# Designing a nanobody against a Chloroflexota antitoxin

The target is an antitoxin from unclassified Chloroflexota, possibly one domain of it: MTGEDFDELVKLLRDLRRKTGILAELFPVVSLWQREFTSEQKRAIKDVDEAWEKFHQKARVLGGLVD

The starting nanobody, numbered sequentially along its chain, is: QVQLQESGGGSVQAGGSLRLSCVASGSSFIILHADWYRQAPGKQRELVAGISLGGRTTYGDFVKGRFTISRDNAKNTVYLQMDSLKPEDTAVYYCAAFILFLDGSLEYYWGHGTQVTVSS

The two are predicted to dock like this:
């Protein structure tokens, strides 16, 4: 594992944490029981999904640990 | 913090169906990503299916369209519908999940497992 690989993993994790923070501010726990989401909630969910996939895929490649 | 509890396991004949449930309980959290794993005696644990917060799904190659993962966010529950079961599907099935808490922390949890036995 190179320093550049580790730096990228950290960057992806930081981006994921930033976007999950935005999601948490939009989703009080009770509101996750709603059937309809606002446009802002839908956007935040999409952003977290994309950040999660980038982080998760990178972590699997570098560590071989997410099995 | 959070507990994952599987249920719905049991014994069925080959060709039968089972529906597994994984209920997450606790306060102030979101299931960010959930997986079903399985492990048969003497074998390595293997990924069965995964589902993201947005509903994107993945499946192990051996599933071949027989299983379906889904989630109900209102109930904090993840499901695995298992159809066309084969004896080689006999295993303990585990739920695992990445949990996002309201304070922003992200933690990984495993359930205790539920036994699935498929008779020929």
């Amino acid at each position: 594992m190179t320093g550049e690989d580790f730096d990228e993993l950290v960057k992806l994790l930081r981006d994921l944490r930033r976007k999950t923070g935005i999601l948490a501010e939009l989703f009080p726990v009770v509101s996750l029981w709603q059937r309809e989401f606002t446009s802002e909630q839908k956007r935040a969910i999409k952003d977290v999904d994309e950040a999660w996939e980038k982080f998760h895929q990178k972590a699997r490649v570098l560590g071989g640990l997410v099995d | 913090q959070v507990q994952l509890q599987e249920s719905g396991g049991g014994s069925v004949q080959a060709g039968g169906s089972l529906r597994l449930s994984c209920v997450a309980s606790g306060s102030s959290f979101i299931i960010l990503h959930a997986d079903w794993y399985r492990q048969a005696p003497g074998k390595q644990r293997e990924l069965v299916a995964g589902i993201s917060l947005g509903g994107r799904t993945t499946y192990g190659d051996f599933v071949k369209g027989r299983f379906t993962i889904s989630r109900d966010n209102a109930k904090n529950t993840v499901y695995l519908q298992m159809d066309s079961l084969k004896p080689e599907d006999t295993a303990v099935y585990y739920c695992a999940a990445f949990i996002l808490f309201l304070d922003g922390s992200l933690e990984y949890y495993w359930g205790h497992g539920t036994q699935v036995t498929v008779s020929s």

Every structure and outcome here comes from a computer model that predicts interfaces and rates them, with nothing measured.

1. What does Ser28Asn do in the binder's CDR1 loop? The design is level with the start by the score. Ser28 only grazes target Val29, and asparagine finds no lasting contact. Exchanging small polar residues at the rim probably leaves little to gain or lose, and the starting design remains the current lead.

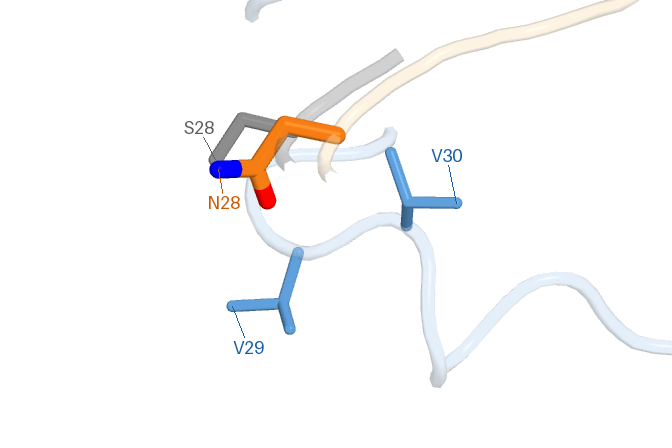
Ser28Asn near target Val29 and Val30, with the old side chain gray, the new one orange and target residues blue. Throughout, dashed lines are the polar contacts of just the one model drawn; the text counts only contacts that most of the models share.

2. How does Leu32Phe, also in CDR1, fare? It is inferior by the score and is dropped. Binder Leu32 rests against target Trp52, whereas the phenylalanine design cannot be placed on the target with confidence. An aromatic ring can pair well with tryptophan, but this site may lack room for anything so broad and rigid.

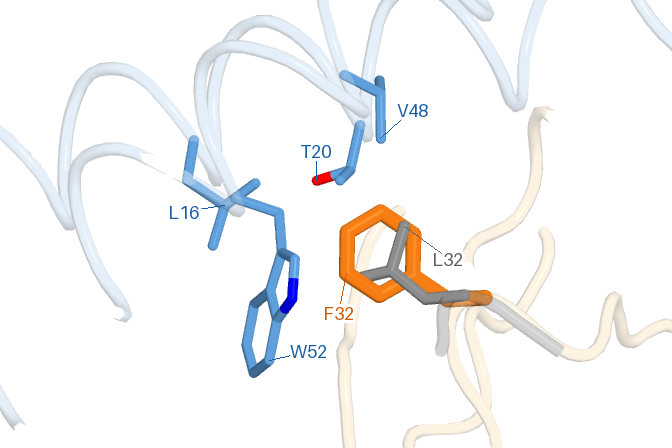
Leu32Phe with target Leu16, Thr20, Val48 and Trp52.

3. What about the same exchange in CDR2, Leu53Phe? By the score, it is inferior to the current lead. Binder Leu53 makes a hydrophobic contact with target Ile45, and with phenylalanine no reliable complex emerges. Both side chains are nonpolar, so size or shape is the likelier difficulty. Leucine stays.

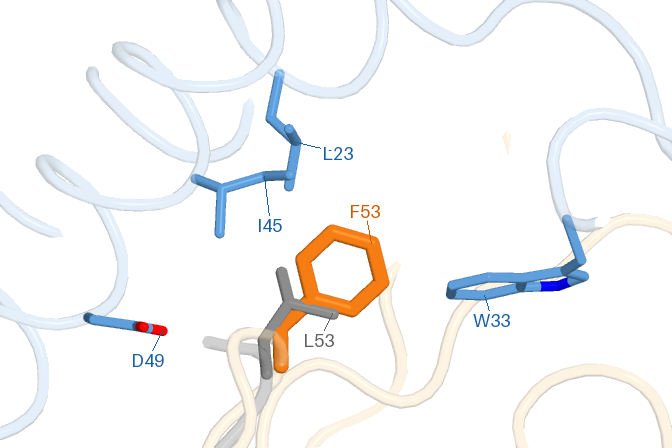
Leu53Phe with target Leu23, Trp33, Ile45 and Asp49.

4. What follows from Leu106Phe in CDR3? The score is about the same, so the change is not kept. Binder Leu106 has no stable contact, while phenylalanine reaches target Leu13, Leu16 and Arg17. Elsewhere, target Asp49 gains a backbone hydrogen bond with binder Leu53 and loses its salt bridge to binder Arg56. These effects may offset one another: touching more of the target need not improve a design.

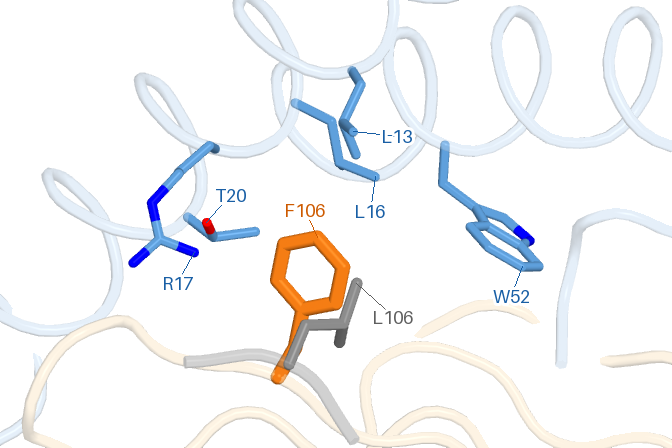
Leu106Phe with target Leu13, Leu16, Arg17, Thr20 and Trp52.

5. How does the design respond to Ser52Arg in CDR2? It comes out inferior by the score. Binder Ser52 hydrogen-bonds to target Asp49, but with arginine the binding arrangement is uncertain. A positive charge would seem to suit target Asp49 and Glu53, yet this long, flexible side chain may be unable to settle between the two proteins. The current lead keeps serine.

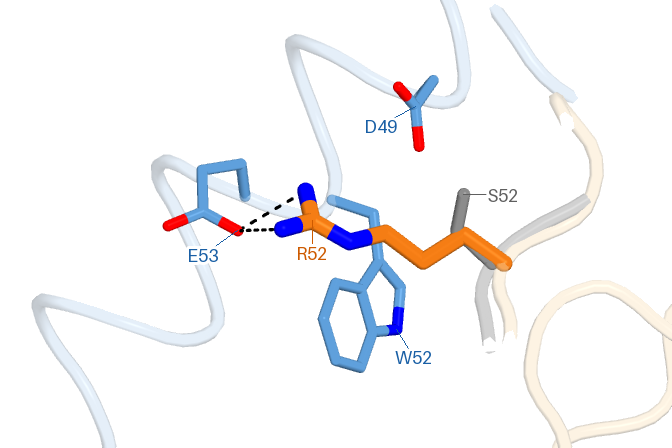
Ser52Arg with target Asp49, Trp52 and Glu53.

6. What happens with the pair Ile30Leu + Leu106Ile? The design roughly ties with the current lead, and neither change is carried forward. Binder Leu30 keeps isoleucine's contact with target Leu23 and adds target Trp33. Binder Ile106 meets target Leu16, where leucine had no steady partner. The added contacts bring no net benefit, and this design cannot separate the two changes' effects.

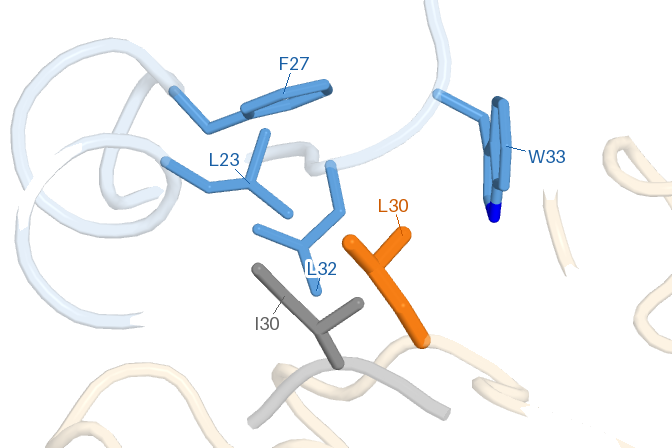
Ile30Leu with target Leu23, Phe27, Leu32 and Trp33.

7. What is the effect of Phe98Leu in CDR3? This design is superior by the score and becomes the current lead. Both side chains lie against target Trp52, but the nanobody shifts position. Binder Leu32 now meets target Thr20, and in the binder's framework Tyr37 hydrogen-bonds to target His56 while Leu47 leans on target Arg60. Binder Ile30 leaves target Leu23, and target Asp49 loses its backbone hydrogen bond with binder Gly54 and its salt bridge with binder Arg56. The smaller side chain plausibly lets the whole nanobody seat itself better.

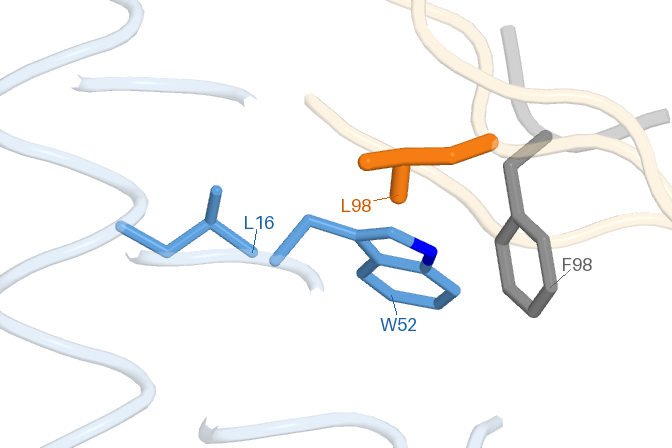
Phe98Leu with target Leu16 and Trp52.

8. Where does Leu98Ile leave the design? The score rates it inferior, so Leu98 stays. Leucine contacts target Trp52, while its isomer yields no dependable placement. Isoleucine branches closer to the backbone, which suggests that shape matters here as well as size.

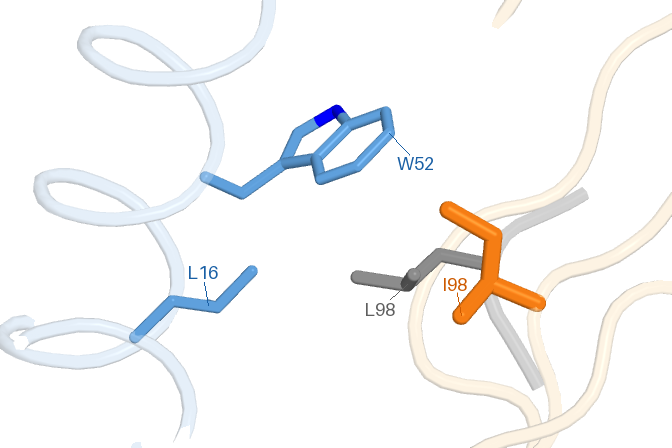
Leu98Ile with target Leu16 and Trp52.

9. What comes of Tyr108Pro in CDR3? It is far inferior by the score and is discarded. Binder Tyr108 lies against target Trp52 and Val66, and with proline the complex is no longer confidently predicted. Proline removes the aromatic surface and restricts the backbone, so lost packing and a distorted loop could both contribute.

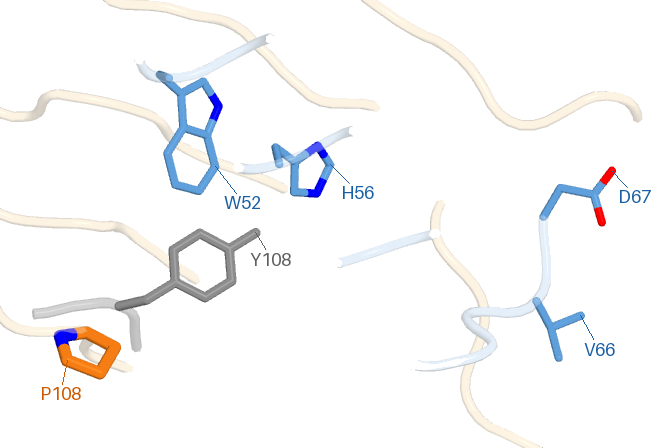
Tyr108Pro with target Trp52, His56, Val66 and Asp67.

10. How does Phe29Pro in CDR1 compare with the current lead? It is inferior by the score and is not kept. Binder Phe29 has no persistent target contact, yet the proline design has no well-defined binding position. Direct contacts do not explain this; the phenylalanine may support the shape of its own loop.

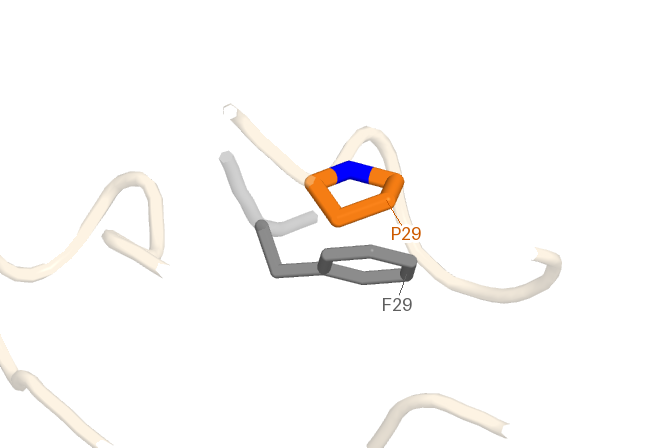
Phe29Pro, with no target residue close enough to be drawn.

11. What does Leu32Tyr do in CDR1? By the score, the design is far inferior. In the current lead, binder Leu32 sits against target Thr20, and tyrosine leaves no trustworthy arrangement to inspect. Together with Leu32Phe, this suggests that an aromatic ring is too bulky here, both before and after the nanobody's shift. Leucine is retained.

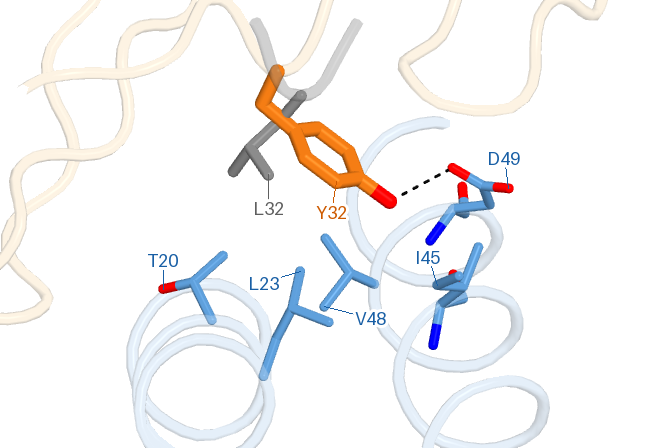
Leu32Tyr with target Thr20, Leu23, Ile45, Val48 and Asp49.

12. And His33Leu, at the next binder position? This design is far inferior by the score and is set aside. Binder His33 both presses against target Trp52 and hydrogen-bonds to it, while the leucine design cannot be positioned reliably. Leucine offers neither a flat ring nor a hydrogen-bonding side chain, and either loss may matter.

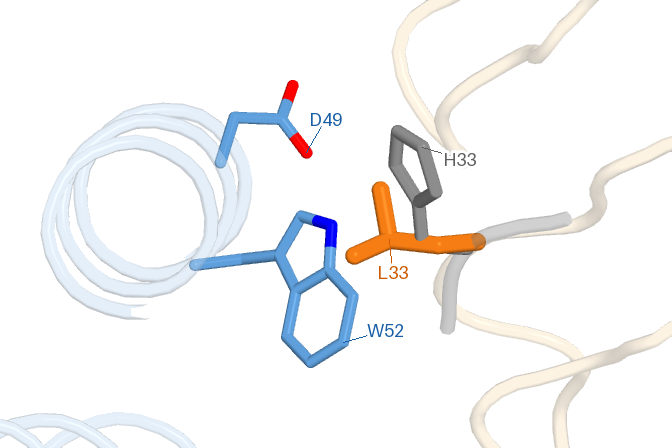
His33Leu with target Asp49 and Trp52.

13. What does Leu106Ile do on its own? It proves superior by the score and joins Phe98Leu in the current lead. Binder Leu106 by now touches target Leu16, Arg17 and Thr20, and isoleucine keeps those partners, perhaps fitting the helix more snugly. Binder Arg56 also regains its salt bridge to target Asp49. The same change brings no net gain in design 6, where Phe98 and Leu30 are present, so its value appears to depend on its surroundings.

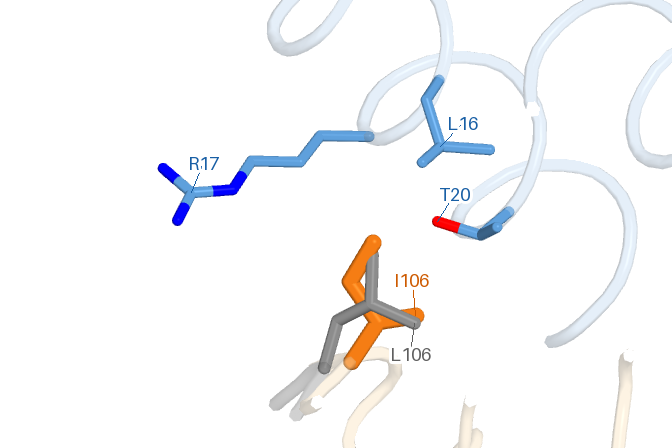
Leu106Ile with target Leu16, Arg17 and Thr20.

14. How does Phe29Ser turn out? The score places it as inferior, and Phe29 stays. Neither side chain holds a target contact, and a new contact between binder Tyr108 and target Val66 does not account for the decline. Since serine and proline both do worse, the phenylalanine ring may have a structural role within the nanobody.

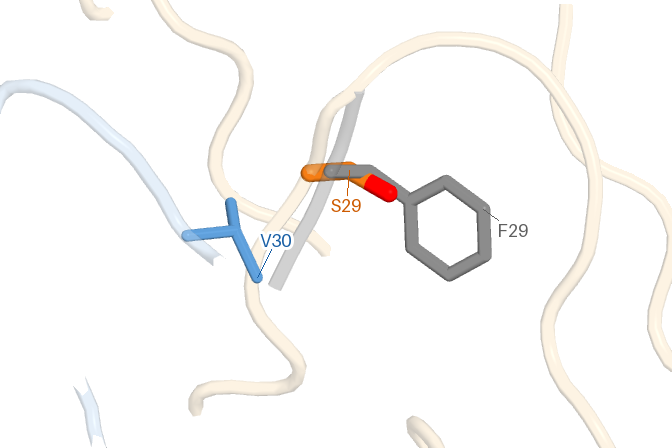
Phe29Ser with target Val30.

15. What results from Ser28Arg + Ser52Tyr? The design is superior by the score, and both changes enter the current lead. Binder position 28 has no steady contact before or after. At binder position 52, serine now only brushes target Asp49, whereas tyrosine spreads across target Asp49, Trp52 and Glu53. Binder Leu53 and Gly54 gain backbone hydrogen bonds to that aspartate, while binder Arg56 loses its salt bridge to it. The new contacts cluster around the tyrosine, but neither change is tested alone, so the credit belongs to the pair.

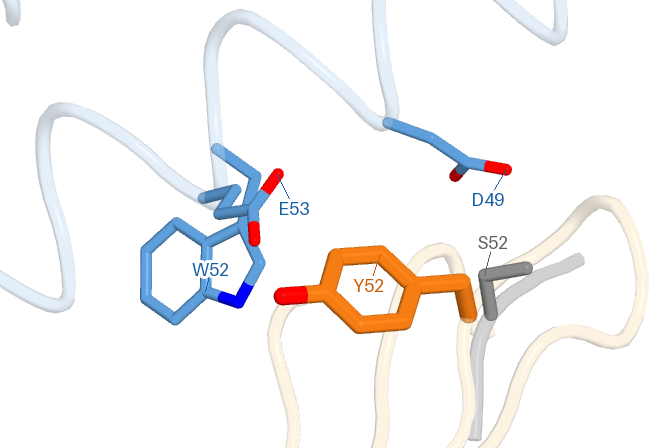
Ser52Tyr with target Asp49, Trp52 and Glu53.

16. What happens with Tyr52Arg? It is far inferior by the score, so tyrosine stays. The ring that covered target Asp49, Trp52 and Glu53 is gone, and no convincing complex is predicted. As with Ser52Arg, opposite charge alone seems insufficient. The site accommodates serine or tyrosine, but arginine's reach, or its charge near binder Arg56, may be unsuitable.

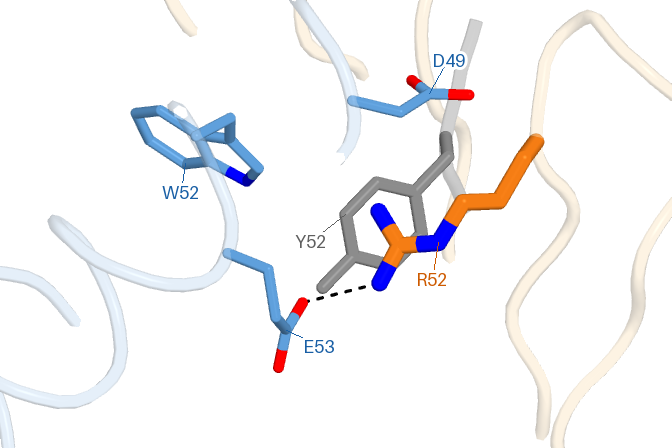
Tyr52Arg with target Asp49, Trp52 and Glu53.

The best overall is design 15, carrying Ser28Arg + Ser52Tyr + Phe98Leu + Leu106Ile. It is far superior to the start by the score, and its interface is predicted with moderate confidence.

Its sequence is: QVQLQESGGGSVQAGGSLRLSCVASGSRFIILHADWYRQAPGKQRELVAGIYLGGRTTYGDFVKGRFTISRDNAKNTVYLQMDSLKPEDTAVYYCAALILFLDGSIEYYWGHGTQVTVSS

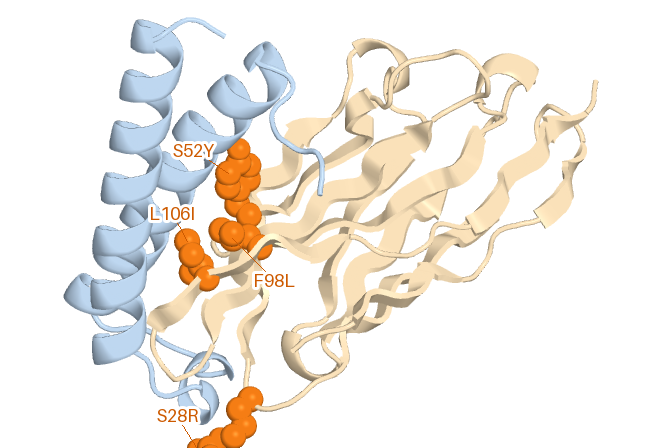
The whole final complex, with the target pale blue, the binder pale orange and the side chains that differ from the start as orange spheres.

The predictions favor a binder that surrounds target Trp52 with well-fitted side chains: a hydrogen-bonding histidine at binder position 33, leucine at 98, and tyrosines at 52 and 108. Along the target helix bearing Leu16, Arg17 and Thr20, they favor medium-sized aliphatic residues, namely binder Leu32 and Ile106. At the acidic patch, the binder backbone at Leu53 and Gly54 hydrogen-bonds to target Asp49, while binder Arg56 pairs with target Glu53; a salt bridge to Asp49 appears dispensable. The side chain of binder Leu53 covers target Ile45, and framework Tyr37 and Leu47 extend the interface to target His56 and Arg60.

On the binder, the predictions argue against aromatic rings at 32, phenylalanine at 53, arginine at 52, leucine at 33, isoleucine at 98 and proline at 108. They also favor keeping Phe29, even though it makes no steady contact with the target.